The starting design is a 125-residue nanobody that sits against immunity protein 8 of a Burkholderiaceae polymorphic toxin system, touching it mainly through CDR3 and partly through CDR2.

Target: MKAEIKSLHSLQLEDRLINYQPDDVSNFGTWIRAHIGPQGEAGSEAFDIEVCTPDWLKSQCAIEGPMWGRHMLIVEAYDYEAIKAVIERYVATCHGDDWAVIAAKLSRMGAWEFEDYQGR

Starting nanobody: EVQLVESGGGLVEAGGSLRLSCVASGLTFGLQAMAWFRQVPGQEREFVSHIWRSGIEIYYADSVKGRFTISRDNAKNAMYLQMNELKPDDTAVYYCAASYRPLPYAMWRRANLFWGQGTQVTVSS

Here is the predicted structure of the unmutated complex.
């Protein structure tokens, strides 16, 4: 079984990621929602990725103190095609016997909507 | 430093309603996200709902979706939770949480948060 990106969205816009543009491409932080599911099958689950720049991270740490860096994609500047390509490359390496195995691998890249969820 | 104070808890019969309030004070400039959690003694805190400062991103846990409505008044630094069709399983201490960073649902457990002291909600059968 292989994983496939079904869509990429901007949480800030509540729209497709291709329509998102930060005010400053070299100083930003924003959440991307990747809908990822089994290749060739309907359905997907959400994996959220915080895409950000080093300057933004410095500013955020000054405001809120230490930050855990899990589920972050750190870039020099905002570039939709470059960001999409990096996400696609990681997703393409996620193989497994069933979806639970694949979702666990994907959760290393993005905050999985069911990660540590108490409803299990 | 931000301080959060919850109110509006109490005893209610099943099927009833309550409205919780959380008022932020102190260094409230820049608070980007607020959330409700609840906790039953002996269990971990459970995420209930969040709302971002923009009002654009609102999320509900499956157990409360359709029954609870979150809202926010940024001018008053206040967040509200309207709880309808209450069930005995909704009995818990309800906590307000806040962050200077917008947070998607999955990240609330991993962020540095400001917490209130909690307000008790008891739903009798």
């Amino acid at each position: 079984m292989k994983a496939e990106i079904k869509s990429l969205h901007s949480l800030q816009l509540e729209d497709r990621l291709i329509n998102y543009q930060p005010d400053d491409v070299s100083n930003f932080g924003t959440w991307i929602r990747a809908h990822i599911g089994p290749q060739g099958e309907a359905g997907s689950e959400a994996f959220d990725i915080e895409v950000c720049t080093p300057d933004w991270l410095k500013s955020q740490c000054a405001i809120e103190g230490p930050m855990w860096g899990r589920h972050m994609l750190i870039v020099e500047a905002y570039d939709y095609e470059a960001i999409k390509a990096v996400i696609e490359r990681y997703v393409a390496t996620c193989h497994g016997d069933d979806w639970a195995v694949i979702a666990a691998k994907l959760s290393r890249m993005g905050a999985w909507e069911f990660e540590d969820y108490q409803g299990r | 430093e931000v301080q959060l104070v919850e109110s509006g808890g109490g005893l209610v019969e099943a099927g009833g309603s309550l409205r919780l309030s959380c008022v932020a004070s102190g260094l409230t400039f820049g608070l980007q996200a607020m959330a409700w959690f609840r906790q039953v003694p002996g269990q971990e805190r459970e995420f209930v709902s969040h709302i971002w400062r923009s009002g654009i991103e609102i999320y509900y846990a499956d157990s409360v979706k359709g029954r609870f409505t979150i809202s926010r008044d940024n001018a008053k630094n206040a967040m509200y939770l309207q709880m309808n069709e209450l069930k005995p399983d909704d009995t818990a201490v309800y906590y307000c949480a806040a962050s200077y960073r917008p947070l998607p649902y999955a990240m609330w457990r991993r962020a540095n948060l400001f917490w209130g002291q909690g307000t008790q909600v008891t739903v009798s059968s």

Numbering is sequential along each chain rather than by an antibody scheme. In CDR3, Pro102, Pro104 and Met107 gather around target Trp31, while Arg101 forms a salt bridge with target Glu50. In CDR2, Trp52 rests on target Leu11, and Glu57 lies near the like charge of target Glu14.

All structures here, and all calls on whether binding strengthens, weakens or holds, come from computation rather than measurement. Each trial mutates the parent sequence, meaning the best nanobody so far.

Trial 1 combines p.Pro102Gly, p.Pro104Arg and p.Asn112Ser in CDR3. Pro102 hydrogen-bonds through its backbone to target Trp31, Pro104 lies against target Trp31 and Asp48, and Asn112 bonds to the backbone of target Pro66. Predicted affinity decreases, and no reliable pose emerges. Losing two prolines may loosen the loop, though no single mutation can be blamed.

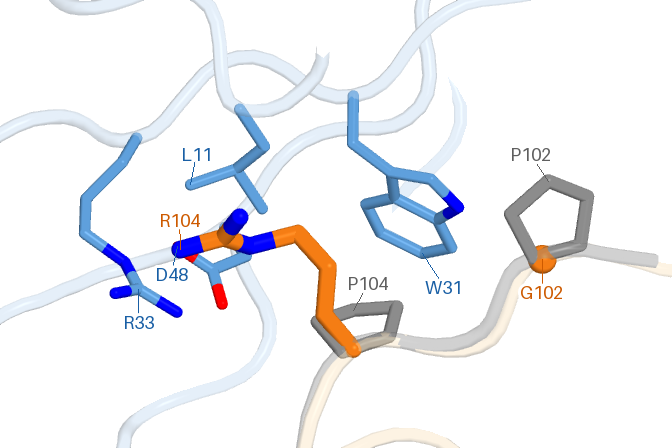
Mutations p.Pro104Arg and p.Pro102Gly are overlaid on the parent pose by target Leu11, Trp31, Arg33 and Asp48, with old side chains gray, new ones orange and target residues blue. The close-ups each come from a single predicted structure, whose polar contacts are dashed; the text counts only contacts that most of the models share.

Trial 2 makes p.Tyr59Arg in CDR2, with p.Pro102Ala and p.Arg110Phe in CDR3. Tyr59 has no stable contact, and Pro102 makes the backbone bond to target Trp31. Arg110 pairs with target Glu115 and Asp116 but also sits near target Arg70. Predicted affinity increases, and all three mutations enter the parent sequence. Arg59 bonds to the backbone of target Glu113, Ala102 keeps the Trp31 bond, and Phe110 packs against target Trp68 and Arg70. Binder Ala106 and Met107 also gain packing, although Arg109 now lies near target Arg70. Aromatic packing may suit position 110 better than a positive charge, but the credit belongs to the set.

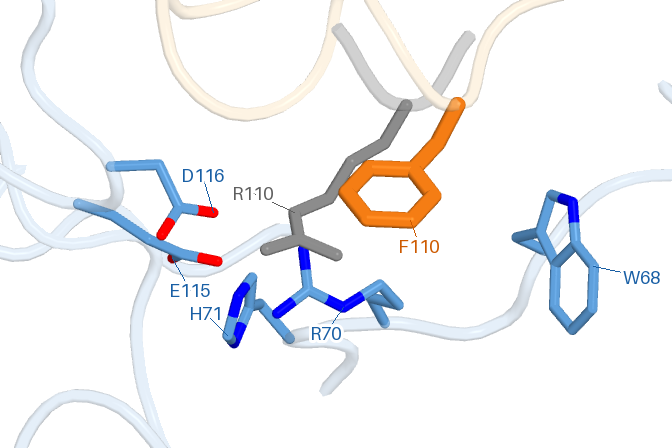
Mutation p.Arg110Phe is shown with target Trp68, Arg70, His71, Glu115 and Asp116.

Trial 3 brings together p.Ile56Leu, p.Arg59Tyr and p.Phe110Ser. Ile56 touches target Glu14, Arg59 holds the target Glu113 backbone, and Phe110 covers target Trp68 and Arg70. The result is a large decrease in predicted affinity, with no trustworthy pose. Giving up both a hydrogen bond and an aromatic contact is a plausible cause.

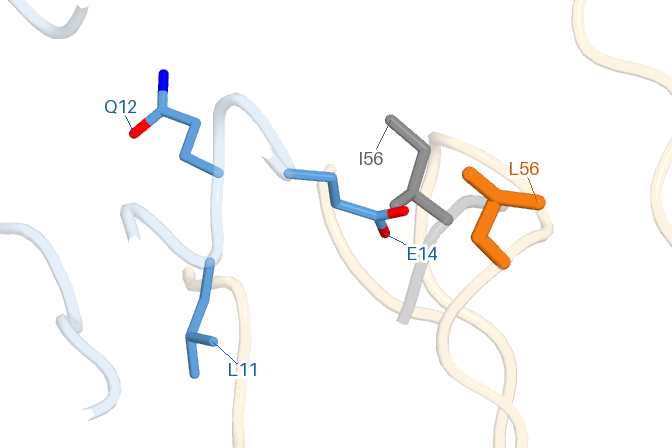
Mutation p.Ile56Leu is shown near target Leu11, Gln12 and Glu14.

Trial 4 tests p.Phe110Pro alone, replacing the ring that lies on target Trp68 and Arg70. Predicted affinity decreases sharply, and the complex cannot be modelled with confidence. Proline lacks the broad aromatic face and restricts the backbone, and either could be responsible.

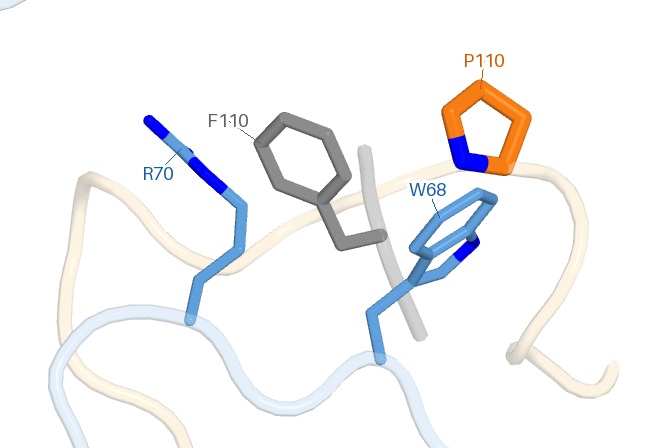
Mutation p.Phe110Pro is overlaid on the parent pose beside target Trp68 and Arg70.

Trial 5 replaces two CDR3 arginines, with p.Arg101Ser and p.Arg109Ile. Arg101 pairs with target Glu50 and leans on target Glu64 and Met67. Arg109 pairs with target Glu115 and Asp116 while lying near target Arg70. A steep decrease in predicted affinity follows, with no dependable pose. Neither replacement can form a salt bridge, which probably matters on these acidic patches.

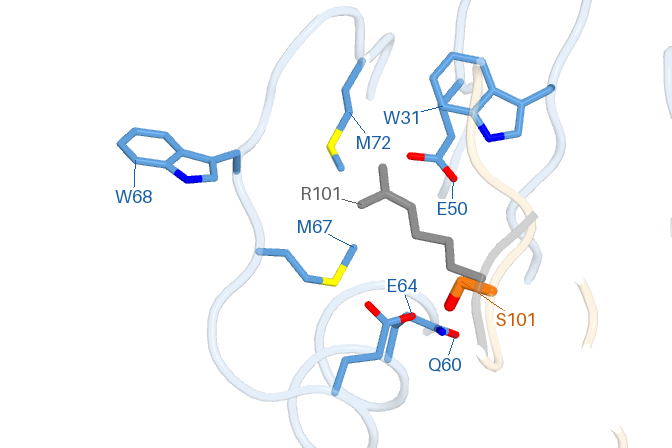
Mutation p.Arg101Ser is overlaid on the parent pose among target Trp31, Glu50, Glu64, Met67 and Trp68.

Trial 6 repeats p.Arg59Tyr and p.Phe110Ser while leaving Ile56 intact. The old residues contact the target Glu113 backbone and the target Trp68 and Arg70 pair, respectively. Predicted affinity decreases greatly, again without a settled pose, so the loss in trial 3 does not require Leu56. Because the starting design docks with Tyr59, the small, polar Ser110 is the stronger suspect, though it is not isolated.

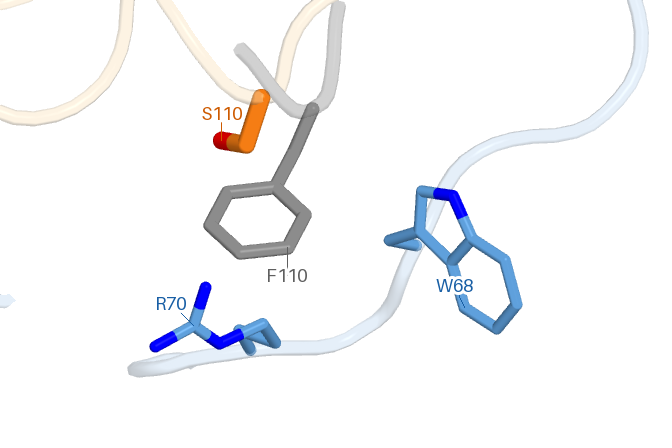
Mutation p.Phe110Ser is shown beside target Trp68 and Arg70.

Trial 7 applies p.Arg59Lys, p.Tyr105Asp and p.Arg109Lys. The parent residues meet one target loop: Arg59 at Glu113, Tyr105 at Tyr117, and Arg109 at Glu115 and Asp116. Predicted affinity decreases markedly, and the placement becomes uncertain. Asp105 may be repelled by this acidic loop, and lysine keeps arginine's charge without matching its hydrogen-bonding geometry.

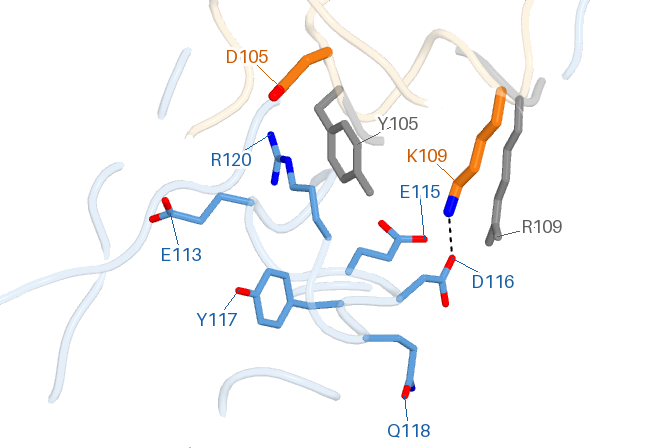
Mutations p.Arg109Lys and p.Tyr105Asp are shown with target Glu113, Glu115, Asp116 and Tyr117.

Trial 8 makes the single CDR2 mutation p.Ile56Lys, where isoleucine rests against target Glu14. Predicted affinity increases greatly, and Lys56 joins the parent sequence. The lysine packs on target Leu11 and hydrogen-bonds to the backbone of target Leu13 and Glu14. Nearby, binder Trp52 and Ser54 pick up target Gln12, and Ser54 bonds to the target Leu11 backbone. A long aliphatic stem with an amine tip appears to suit this loop, which offers both a hydrophobic side chain and backbone carbonyls.

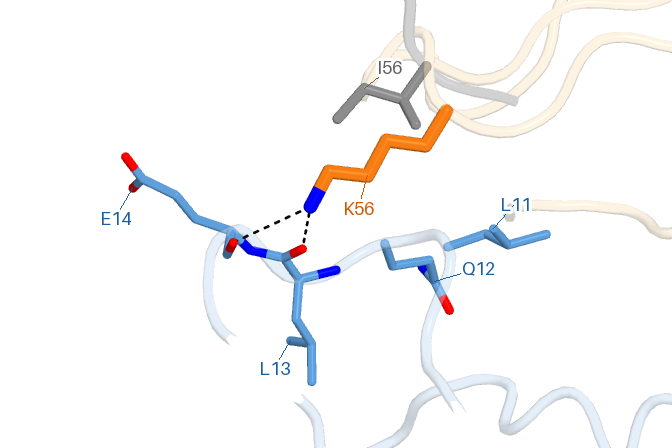
Mutation p.Ile56Lys is shown with target Leu11, Gln12, Leu13 and Glu14.

Trial 9 introduces p.Ala102Met, p.Phe110Trp and p.Asn112Arg. In this parent, Ala102 touches target Gln12 and bonds to target Trp31, Phe110 lies on target Trp68 and Arg70, and Asn112 bonds to the target Glu64 backbone. There is a large decrease in predicted affinity. Met102 and Trp110 keep the same partners, but Arg112 only packs on Glu64. Binder Lys56 gains packing on target Glu14, while Phe29 leaves target Ile63, Trp52 leaves target Gln12, and Ser54 loses its Leu11 bond. The added bulk may disturb the fit of neighboring loops.

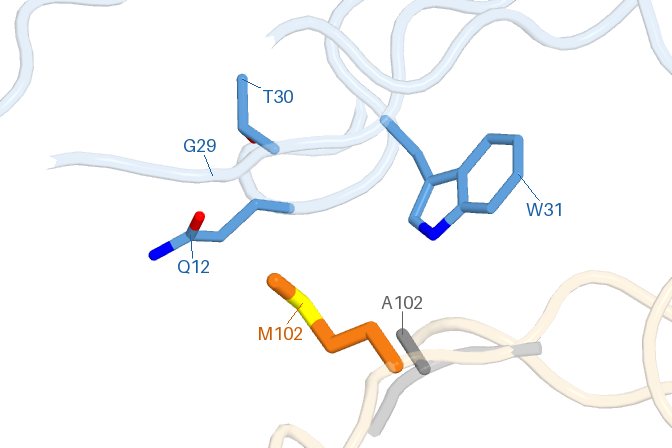
Mutation p.Ala102Met is shown near target Gln12, Gly29, Thr30 and Trp31.

Trial 10 tests p.Ala111Gly at a CDR3 position with no lasting target contact. Predicted affinity is essentially unchanged, and the parent sequence stays. Gly111 is also out of contact. Binder Tyr100 gains a backbone bond to target Gln60 and Asn112 gains a bond to target Glu64, but Phe29 loses target Ile63, so the effects may cancel.

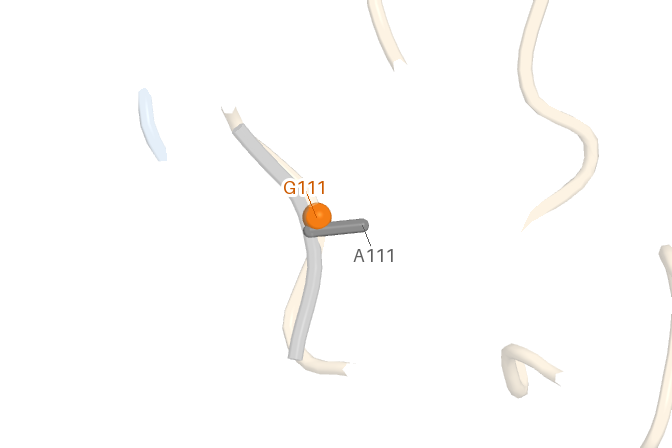
Mutation p.Ala111Gly is shown with no target residue close enough to draw.

Trial 11 pairs p.Glu57Pro with p.Pro104Leu. Glu57 now touches target Leu11 and forms a salt bridge with target Arg33, while Pro104 fits against target Trp31 and Asp48. Predicted affinity decreases steeply, leaving no credible pose. The salt bridge cannot survive, and adding one proline while removing another could reshape both CDR2 and CDR3.

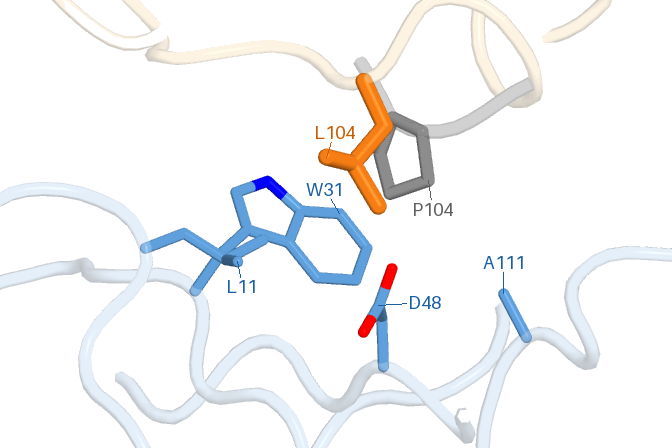
Mutation p.Pro104Leu is shown with target Leu11, Trp31, Asp48 and Ala111.

Trial 12 combines p.Gly30Val in CDR1 with p.Ala111Gly. Neither old residue touches the target consistently. Predicted affinity increases, and both mutations pass into the parent sequence. The new residues remain out of contact, but the Tyr100 and Asn112 bonds from trial 10 return, this time with Phe29 still on target Ile63. Since Gly111 alone is neutral, Val30 seems to make the difference, at least in its company. Direct contacts do not explain this, though valine may steady CDR1 next to Phe29.

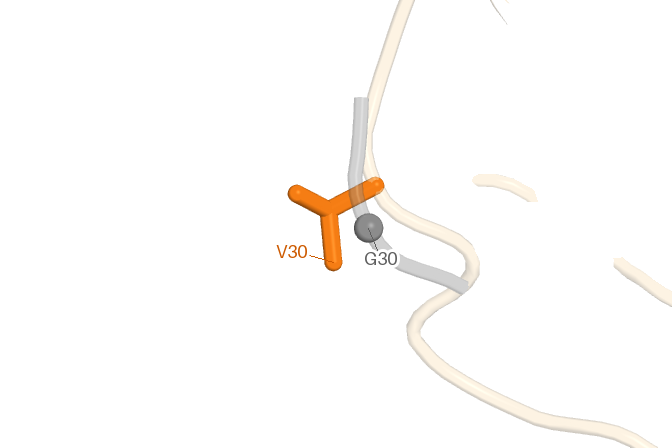
Mutation p.Gly30Val is shown with no target residue within drawing range.

Trial 13 makes p.Arg109Tyr. In the current parent, Arg109 only grazes target Gly119 and Arg120. Predicted affinity decreases, and Tyr109 finds no steady partner. The contacts explain little here, although arginine may supply longer-range attraction to target Glu115 and Asp116.

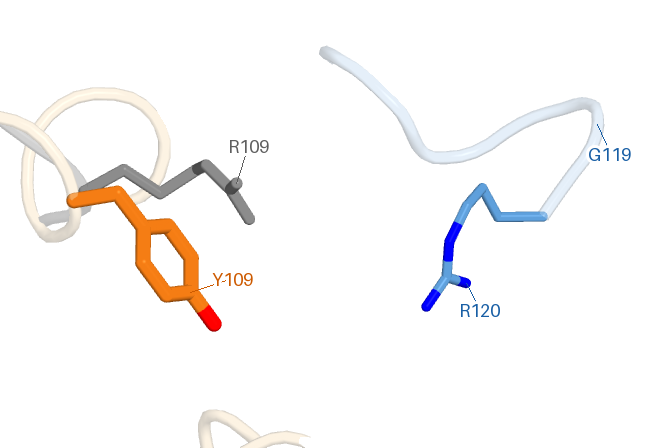
Mutation p.Arg109Tyr is shown near target Gly119 and Arg120.

Trial 14 carries p.Phe29Arg, p.Arg59Ser and p.Tyr100Asp. Phe29 and Tyr100 both pack on Ile63 in a target helix, Tyr100 also bonds to target Gln60, and Arg59 holds the target Glu113 backbone. The decrease in predicted affinity is large, and no convincing pose remains. Charged side chains probably make poor cover for Ile63, and serine is likely too short to reach Glu113.

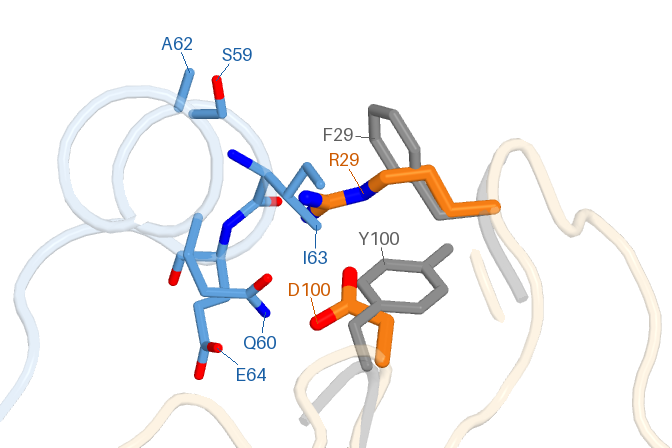
Mutations p.Tyr100Asp and p.Phe29Arg are overlaid on the parent pose by target Gln60, Ile63 and Glu64.

Trial 15 makes p.Arg109Ser and p.Asn112Ser. Arg109 brushes target Gly119 and Arg120, whereas Asn112 bonds to target Glu64 and to the backbone of both Glu64 and Pro66. Predicted affinity decreases sharply, and the pose shifts. Ser109 has no stable contact, Ser112 only skims target Glu115 and Asp116, and Tyr100 loses its bond to target Gln60. The asparagine amide may anchor this edge of the interface, though the loss of Arg109 could also contribute.

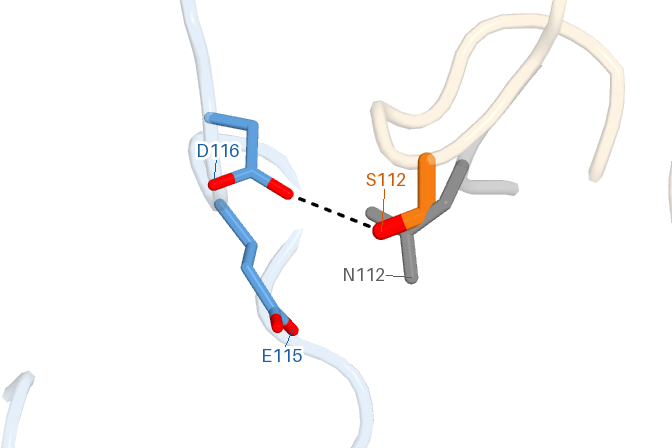
Mutation p.Asn112Ser is shown near target Glu115 and Asp116, with the parent overlaid on the new pose.

Trial 16 combines p.Phe29Tyr, p.Tyr100Gln and p.Ala102Ile. Phe29 and Tyr100 share target Ile63, and the backbones of Tyr100 and Ala102 bond to target Gln60 and Trp31, respectively. Predicted affinity decreases by a wide margin. Tyr29 keeps Ile63, but Gln100 makes only glancing contact with the helix. Ile102 keeps its bond and packs on target Gln12 and Trp31, both of which binder Trp52 loses. As in trial 9, Lys56 gains packing on target Glu14 and Ser54 loses its Leu11 bond. The repeat suggests that bulk at position 102 crowds CDR2, although neither trial isolates it.

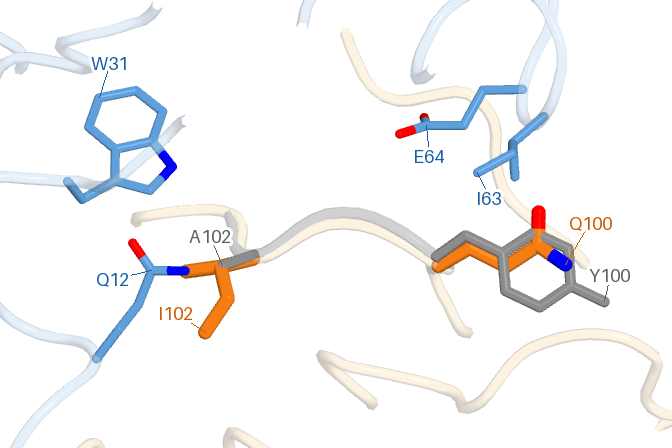
Mutations p.Ala102Ile and p.Tyr100Gln are shown with target Gln12, Trp31, Ile63 and Glu64.

The best design overall comes from trial 12 and carries p.Gly30Val, p.Ile56Lys, p.Tyr59Arg, p.Pro102Ala, p.Arg110Phe and p.Ala111Gly. Its predicted affinity is far above that of the starting design, and its interface is modelled with confidence.

Final nanobody: EVQLVESGGGLVEAGGSLRLSCVASGLTFVLQAMAWFRQVPGQEREFVSHIWRSGKEIRYADSVKGRFTISRDNAKNAMYLQMNELKPDDTAVYYCAASYRALPYAMWRFGNLFWGQGTQVTVSS

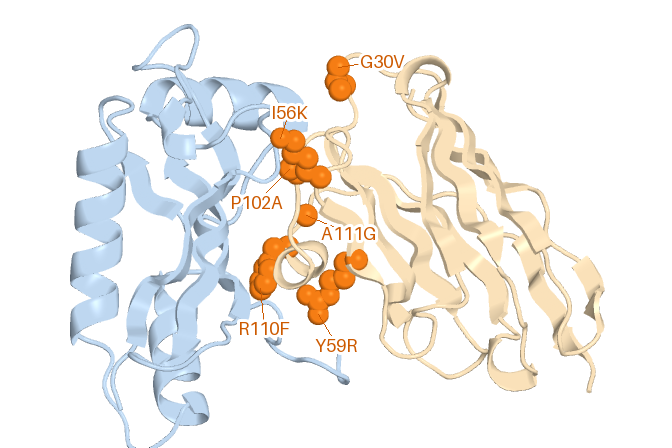
The final complex is shown with the target pale blue, the binder pale orange and the side chains that differ from the start as orange spheres.

For this target, the predictions favor a nanobody that surrounds target Trp31 with Trp52, Pro104 and Met107, and keeps position 102 small while its backbone makes the hydrogen bond. The target loop from Leu11 to Glu14 is best served by lysine at binder position 56, the clearest single gain, supported by Ser54. Aromatic rings are favored at positions 29 and 100 for target Ile63, and phenylalanine at 110 for target Trp68 and Arg70.

The favored polar pairings, binder first, are Arg101 with Glu50, Glu57 with Arg33, Arg59 with the Glu113 backbone, Asn112 with Glu64 and Pro66, and framework Asp62 with Tyr117. Arg109 is worth keeping despite its light contact, and Val30 with Gly111 appears to help indirectly. The predictions argue against proline at 110 and tyrosine at 109. On the weaker evidence of combined mutations, they also disfavor serine at 110, bulk at 102, charges facing target Ile63, and replacing Arg101, Pro104 or Asn112.